Interviewer: An arginine on a loop of our target sits right beside an aspartate, presenting opposite charges to any binder. The target is a CSD domain-containing protein from a marine sediment metagenome, and the binder is an antibody Fv.

Target sequence: MTELDNDRTGQILWFDPRKGIGFIGRDNGEKDLFVHWSNIDMDGFKTLKPGQIVSFDLGENHRGVQAVQVKIIKDVEDSEDEESKE

Starting design: VH: QVQLQQSGPEVVKPGASVKMSCKASGYTLTRYRMHWVRQKPGQGLDWIGYILPGPSITDYDEKFKGKATLTSDTSTSTAYMELSSLRSEDTAVYYCARLSSSSDGSIFLYYWGQGTLVTVSS VL: DIVMTQSPDSLAVSLGERVTMNCKSSQSLFFSNANKNALAWYQQKPGQSPKLLIYWASTRASGVPDRFSGSGSGTDFTLTISSVQAEDVAVYYCQQLVDGDTFGGGTKLEIK

Computed backbone of the complex, before any changes:
């Protein structure tokens, strides 16, 4: 139980918002972790941006380990200000 | 601030190829899809395809498969489109465009380059 | 392929008039990841690059005047300009983002 709550954070490497899939990079050299939009815990359009820091749990199915209950804990700050000003 | 700066106009002969560039600034190139759109003189917009530079995923509209090739160079923050076997009907302005940074609008094209005019003439 | 059909091809109105233009898709534009219709409207003024006006069928992009509004769902969509201004002279394009990214043929707006 306790090992499941340790170091459950990573950075979004890429995310394709049309297909709703992407990968999370983890700091300690572990394999990149798959994320599907249905496992993102947010309201509205469930999407991620590269560079966001997320928390997650590990889920397992017949295809292997994936991220579940994915939450953004640190957003990216580039470019959004320019769209706001327009 | 995000800017997409496209290469200058090209005049080429039928049968030639052209490779145009879209230099991105104000963001990390690998983070967002780069889309390409053609506009023939006096006509509407034709979606060509996109590249997601991180994993190098590409997709093309069917009529541009074999005609257009999308690549990128992350070290220079530049996306490229090469058009092959050019004919006079390929004369057009070619735009690069990037998705919105907003989470809500992240599949829609918000940032546009100024366009590259390609003229195919004998 | 999803075919996008815009109407009318062109229209001319007086300043201050209300304008509607239509966009019809050959298939539903419902986008399940967002529970919204994946339809955008763009404005292209003479000699300029396209500018995003409306996304998700009815959401105005940042900086777009409130005289622009989008409506519709499924296969039938409308762009409305409540009181046309001189700077609204442009061609307006709809775009679907469900399968590929195809544009309609455009509606040219002129002031008479």
């Amino acid at each position: 139980m306790t090992e499941l709550d340790n170091d459950r954070t990573g950075q979004i490497l890429w995310f394709d918002p049309r297909k709703g899939i992407g990968f999370i990079g983890r700091d300690n050299g572990e394999k990149d972790l798959f994320v599907h939009w249905s496992n993102i815990d947010m309201d509205g359009f469930k999407t991620l941006k590269p560079g966001q820091i997320v928390s997650f749990d590990l889920g397992e199915n017949h295809r292997g380990v994936q991220a579940v209950q994915v939450k953004i804990i640190k957003d990216v700050e580039d470019s959004e200000d320019e769209e706001s000003k327009e | 601030q995000v800017q997409l700066q496209q290469s200058g106009p090209e005049v080429v002969k039928p049968g030639a190829s052209v490779k145009m560039s879209c230099k991105a600034s104000g963001y990390t190139l690998t983070r967002y899809r780069m889309h390409w759109v053609r506009q023939k003189p006096g006509q509407g917009l034709d979606w060509i395809g996109y590249i997601l530079p991180g994993p190098s995923i590409t997709d093309y509209d069917e009529k541009f498969k074999g005609k257009a090739t999308l690549t990128s160079d992350t070290s220079t923050s530049t996306a490229y489109m090469e058009l092959s076997s050019l004919r006079s009907e390929d004369t057009a302005v070619y735009y690069c465009a990037r998705l919105s940074s907003s989470s809500d609008g992240s599949i829609f094209l918000y940032y546009w380059g100024q366009g590259t005019l390609v003229t195919v003439s004998s | 392929d999803i075919v996008m059909t815009q109407s009318p091809d062109s229209l001319a109105v007086s300043l201050g008039e209300r304008v509607t233009m239509n966009c019809k898709s050959s298939q539903s534009l419902f986008f399940s990841n967002a529970n919204k219709n994946a339809l955008a409207w763009y404005q292209q003024k003479p000699g300029q690059s396209p500018k995003l006006l409306i996304y998700w069928a009815s959401t105005r992009a940042s900086g777009v005047p409130d005289r622009f509004s989008g409506s519709g769902s499924g296969t039938d969509f409308t762009l409305t300009i409540s009181s046309v201004q001189a700077e609204d002279v442009a061609v307006y394009y709809c775009q679907q983002l469900v399968d590929g990214d195809t544009f309609g043929g455009g509606t040219k707006l002129e002031i008479k």

How does the design meet that arginine?

Designer: That is R18, next to D16, and both antibody chains reach it. The site also includes aromatic W14, W37 and F45, and an acidic tail around E83. H: and L: mark heavy and light chain residues, numbered sequentially along each chain; target residues have no prefix. All structures and binding effects here are computed predictions, not laboratory measurements.

Interviewer: The best design so far is our reference. Does H:L52V + L:N33A bind less well than the starting one?

Designer: No, it is predicted to bind better and becomes the reference. In CDR-L1, L:A33 gives up the asparagine's hydrogen bond to W37, keeps touching W37 and F45, and gains a backbone hydrogen bond with K46. In CDR-H2, H:V52 loses contact with W14. The small alanine may let the backbones approach, though neither replacement is tested alone.

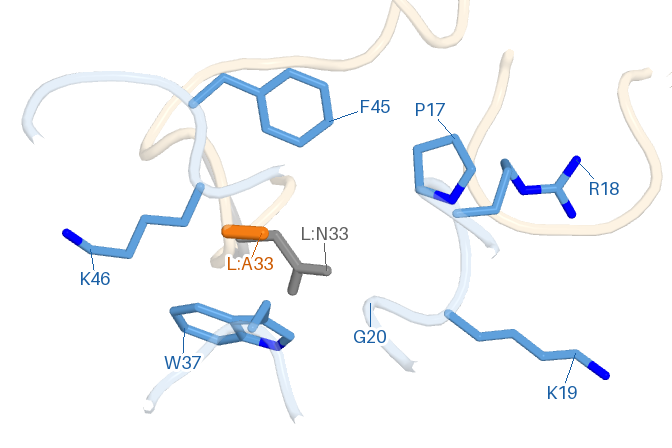
L:N33A near W37, F45 and K46, with the old side chain gray, the new one orange and target residues blue. In every panel, a dashed line is a polar contact in that particular model; a bond that most other predictions lack is treated as absent in the text.

Interviewer: Does binding get worse or better with H:R33D?

Designer: Far better, the prediction says, so it carries forward. This CDR-H1 arginine forms a salt bridge with D16 but presses against the positive R18. Aspartate removes that repulsion, though it faces a like charge in D16, which now hydrogen bonds with H:Y50. I infer that crowding R18 with positive charge costs more than the bridge earns.

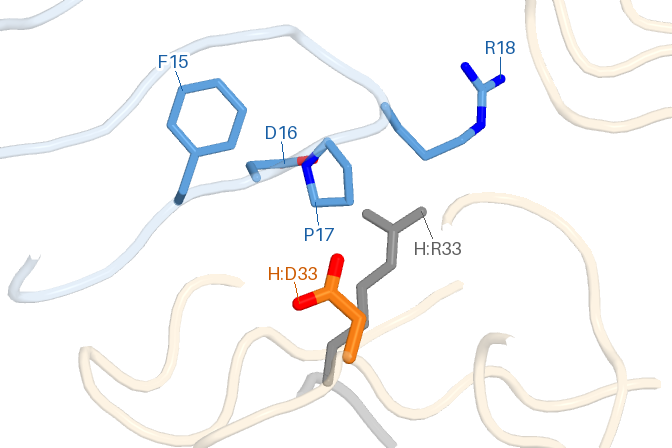
H:R33D beside D16, P17 and R18.

Interviewer: Would H:S103A + L:S32A + L:A61L hurt the binder's grip?

Designer: No, predicted binding holds steady, and the reference stays. Either residue at H:103, in CDR-H3, only grazes F45 and T47. L:A32 rests on W37 as serine does, and L:61, in CDR-L2, makes no lasting contact. Neither serine hydroxyl appears important.

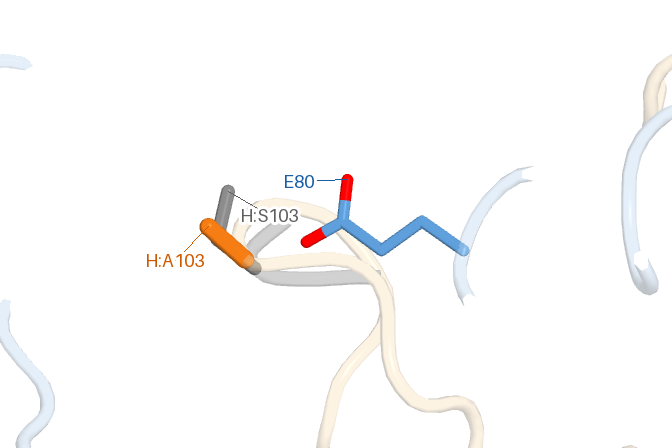
H:S103A with target residue E80.

Interviewer: Would L:A61L alone be preferred over the reference?

Designer: No, neither is predicted to bind better. Leucine finds no more to hold than alanine does. Neighbouring L:S62 loses its hydrogen bond to the E83 backbone, apparently at little cost.

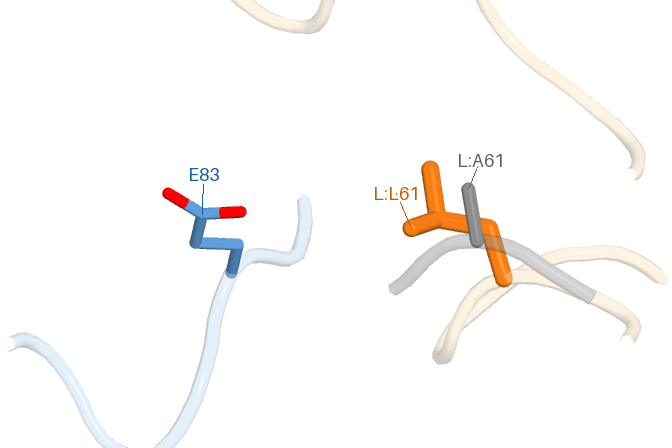
L:A61L with target residue E83.

Interviewer: Does H:Y110R + L:A33M bind less well than the reference?

Designer: Yes, less well in the prediction. In CDR-H3, H:R110 still touches E83 but loses tyrosine's hydrogen bond to E86 and forms no salt bridge, despite the acidic surroundings. L:M33 keeps alanine's contacts and also reaches G20. Methionine may crowd that spot, but either replacement could be responsible.

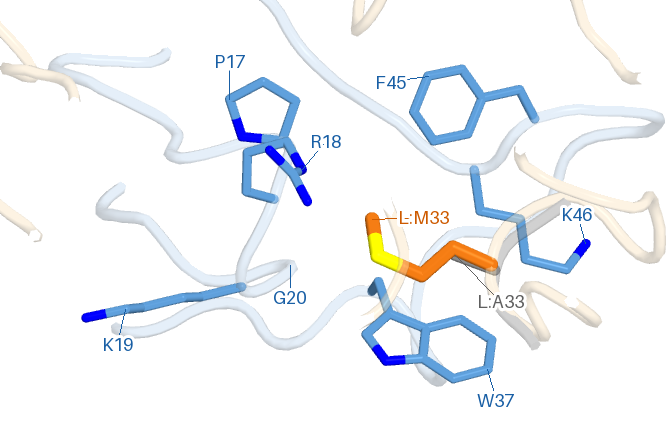
L:A33M among G20, W37, F45 and K46.

Interviewer: Is binding worse or better with H:Y110V?

Designer: Most likely neither, by the prediction. Valine loses the tyrosine's contacts with E83 and E86, and H:Y111 loses its hydrogen bond to E83. These tail contacts seem dispensable, so the missing E86 bond alone hardly explains the previous round.

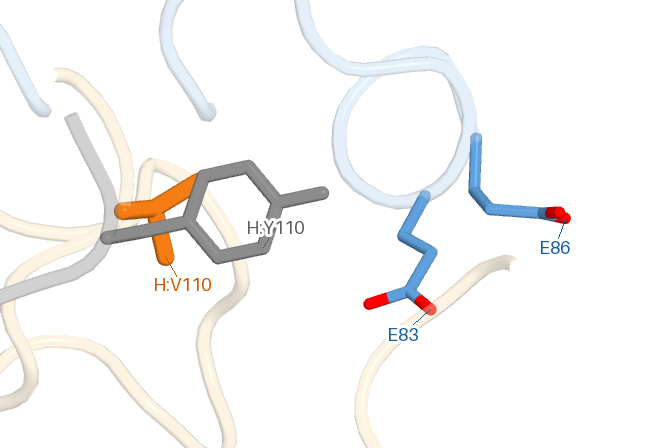
H:Y110V with E83 and E86.

Interviewer: Would H:G26D + H:D59Y + L:S62T weaken the hold on the target?

Designer: No, binding is expected to stay level, so none is kept. H:26, in CDR-H1, stays clear of the target. In CDR-H2, H:Y59 trades a salt bridge with K19 for packing against it. L:T62 retains a hydroxyl and serine's hydrogen bond to the E83 backbone.

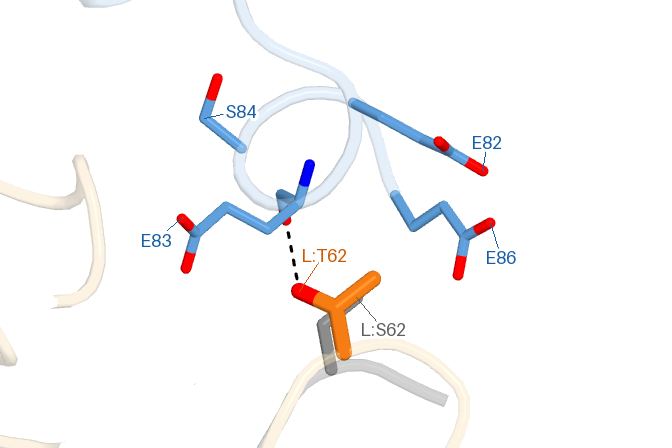
L:S62T near E82, E83, S84 and E86.

Interviewer: Would H:S101E + H:D104E + H:S106V be favored over the reference?

Designer: No, the reference is predicted to bind better. Within CDR-H3, H:E101 keeps the backbone hydrogen bond to K49, loses the one to E83 and lies against D78. H:104 still just brushes F45, while H:V106 makes firmer contact with P17 and F45. Elsewhere, H:R31 lets go of P50 and V76. Adding a carboxylate among acidic residues is a plausible cause, though not an isolated one.

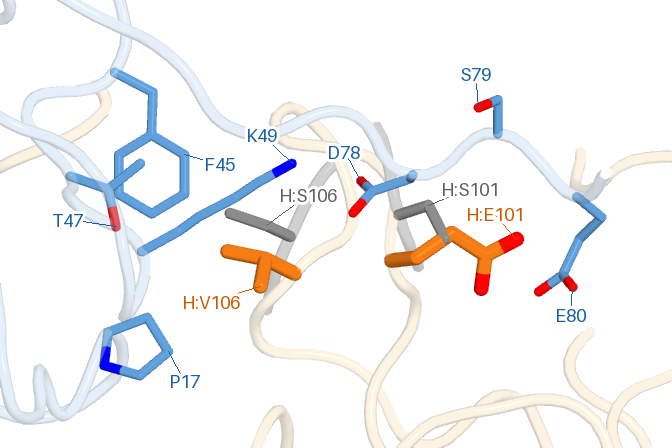
H:S101E + H:S106V with P17, F45, K49 and D78.

Interviewer: Does H:P55A + L:S32A bind less well than the reference?

Designer: No, just as well as modelled, and the reference stands. Alanine takes over proline's contact with W14 in CDR-H2, and serine's with W37 in CDR-L1. A methyl group seems enough against either ring.

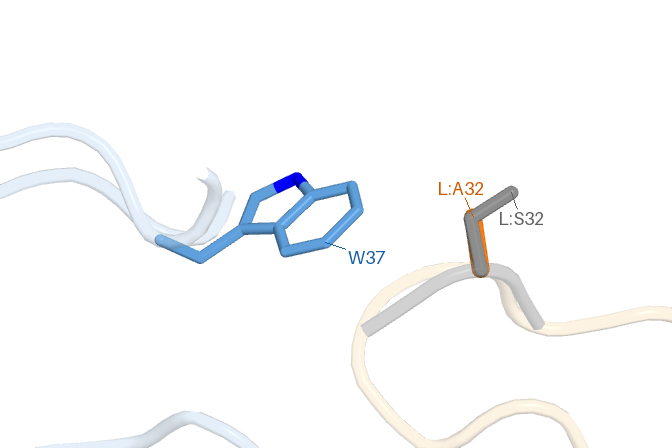
L:S32A beside W37.

Interviewer: Which way does binding go with H:S102D + H:I107Y + H:Y110R?

Designer: Far worse, according to the prediction. No reliable pose emerges, so the new contacts are unknown. In the reference, H:S102 skims E83, H:I107 nestles against P17, R18 and F45, and H:Y110 meets the tail. Aspartate could repel E83, tyrosine could overfill the isoleucine's space, and H:Y110R also appears in an earlier setback. I cannot separate them.

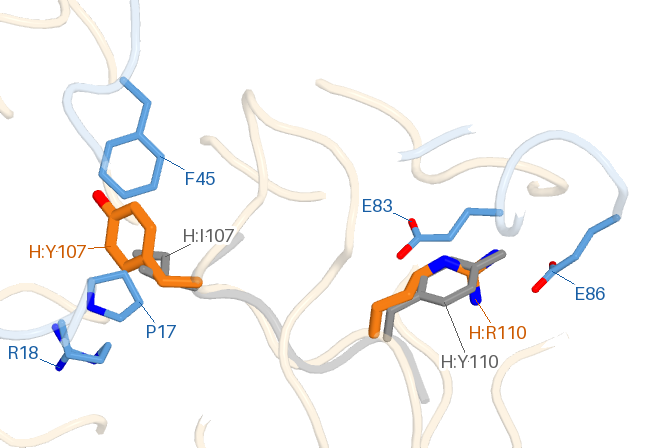
H:I107Y + H:Y110R laid onto the reference pose, with P17, R18, F45, E83 and E86.

Interviewer: Would H:P55A by itself loosen the grip?

Designer: No, computed binding is about the same. Alanine again touches W14, and H:V52 slips off D16 without evident penalty. The proline ring looks unnecessary, but removing it gains nothing.

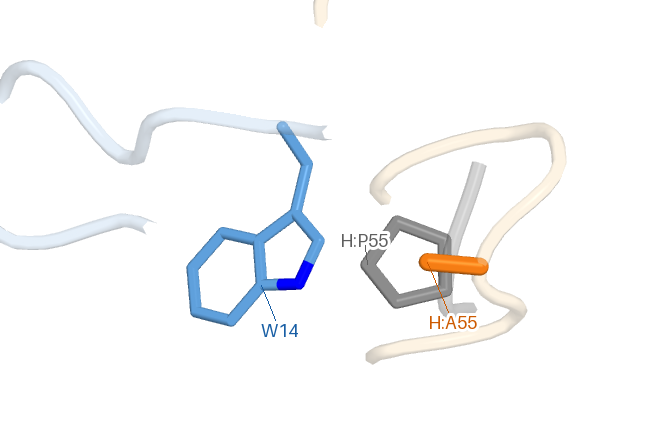
H:P55A beside W14.

Interviewer: Would H:V52L + L:S32A + L:D101P be preferred for engaging the target?

Designer: Yes, it is predicted to bind better and becomes the reference. The restored H:L52 touches W14 and D16, as valine does by this stage, and L:A32 stays on W37. In CDR-L3, L:P101 replaces a salt bridge to R18 with packing. R18 gains a salt bridge with H:D59, a hydrogen bond with H:Y50 and contact with L:F31. That rearrangement may help, but no single replacement can take the credit.

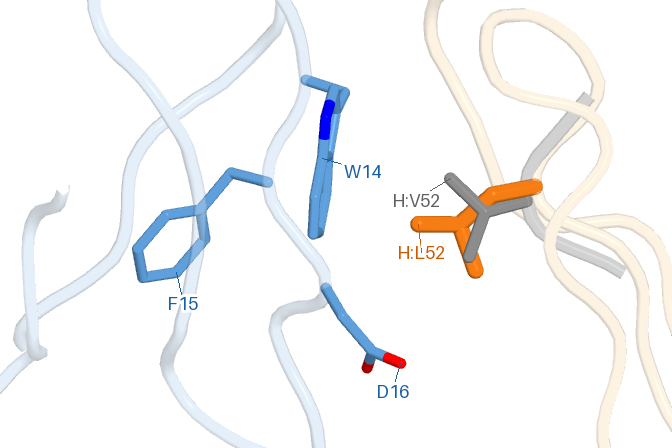
H:V52L next to W14, F15 and D16.

Interviewer: Does H:R31Q + L:A34T bind less well than that reference?

Designer: Yes, far less well in the model. In CDR-H1, H:R31 hydrogen bonds to the P50 backbone and leans on V76, whereas the shorter, neutral glutamine hardly reaches them. L:T34, in CDR-L1, touches F45 as alanine does. R18 also loses H:Y50's hydrogen bond, H:D59's salt bridge and contact with H:I107. Losing the arginine may matter most, but threonine's extra bulk could contribute.

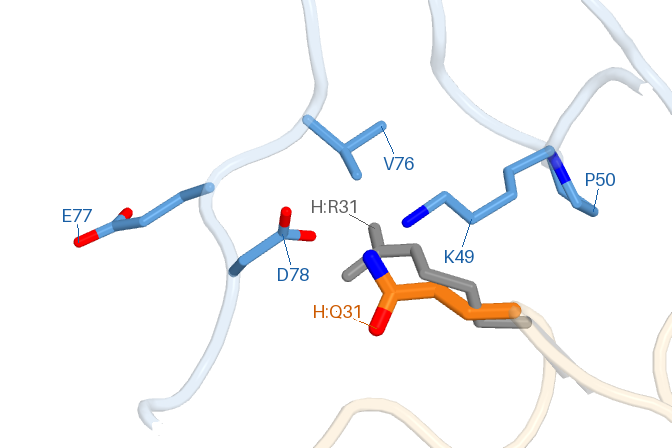
H:R31Q near P50, V76 and E77.

Interviewer: Is binding better or worse with H:S106N + L:A32S + L:P101D?

Designer: Probably neither, as predicted, so the reference remains. H:N106 hydrogen bonds to T47, which serine scarcely reaches, and L:S32 keeps the W37 contact. L:D101 recovers its salt bridge to R18, while H:D59's bridge and H:Y50's hydrogen bond to R18 disappear. R18 seems to accept either arrangement.

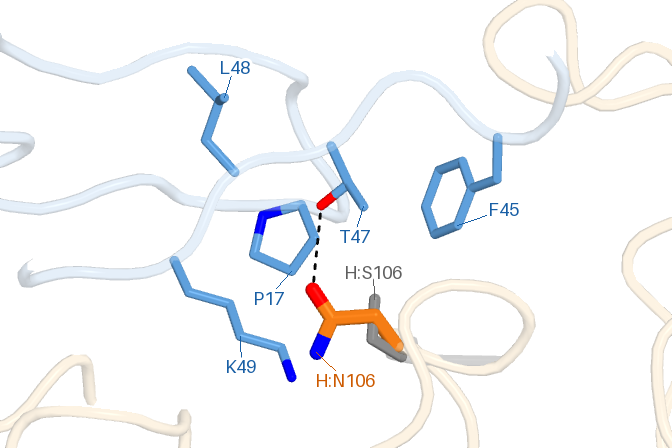
H:S106N with P17, F45 and T47.

Interviewer: Would H:Y110F + H:Y111H + L:F31I hurt the grip?

Designer: Yes, it is predicted to weaken binding greatly. Both heavy chain replacements keep their contacts with E83, including the hydrogen bond from H:111. In CDR-L1, however, isoleucine loses phenylalanine's hold on R18 and F45, and R18 also parts from H:I107 and the L:V98 backbone. A flat ring suits both arginine and aromatic neighbours, so I suspect L:F31I, though it is never tested alone.

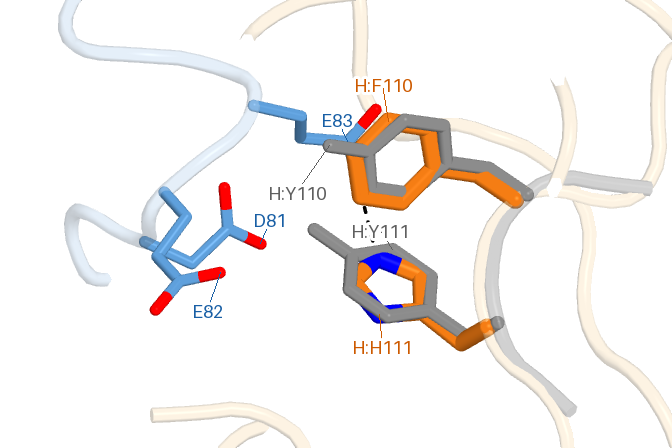
H:Y110F + H:Y111H near D81, E82 and E83.

Interviewer: Which design comes out best overall?

Designer: The one from round twelve, predicted to bind far better than the start, with a confidently modelled interface. It carries H:R33D + L:S32A + L:N33A + L:D101P, with H:52 back to leucine.

Final design: VH: QVQLQQSGPEVVKPGASVKMSCKASGYTLTRYDMHWVRQKPGQGLDWIGYILPGPSITDYDEKFKGKATLTSDTSTSTAYMELSSLRSEDTAVYYCARLSSSSDGSIFLYYWGQGTLVTVSS VL: DIVMTQSPDSLAVSLGERVTMNCKSSQSLFFAAANKNALAWYQQKPGQSPKLLIYWASTRASGVPDRFSGSGSGTDFTLTISSVQAEDVAVYYCQQLVDGPTFGGGTKLEIK

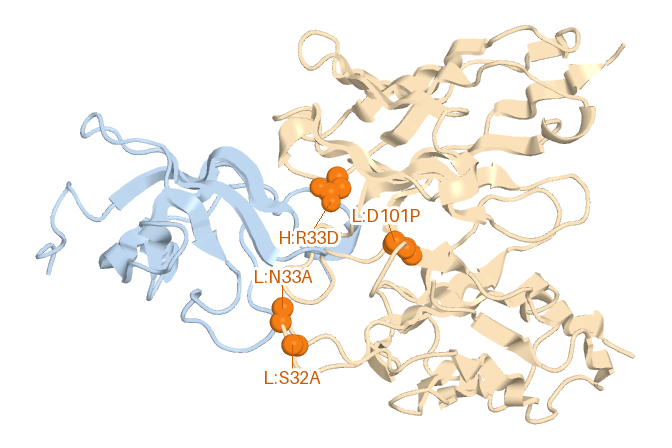
The whole final complex, with the target pale blue, the binder pale orange and side chains that differ from the start as orange spheres.

Interviewer: What does this target want from a binder?

Designer: The predictions favor a close fit around R18 and F45, without a competing positive charge. The clearest evidence is aspartate in place of arginine at H:33. They also favor an acidic partner for R18, at H:59 or L:101, with H:Y50 hydrogen bonding to D16.

From combined replacements, less certainly, they favor an aromatic ring at L:31, isoleucine at H:107, small residues at L:33 and L:34, and arginine at H:31 reaching P50. Modest side chains at H:55 and L:32 suffice against the tryptophans.

The acidic tail tolerates some lost contacts, yet variants with acids at H:101 or H:102, or arginine at H:110, all fare worse in predicted binding. Those are best avoided, along with anything that strips the packing from R18 and F45.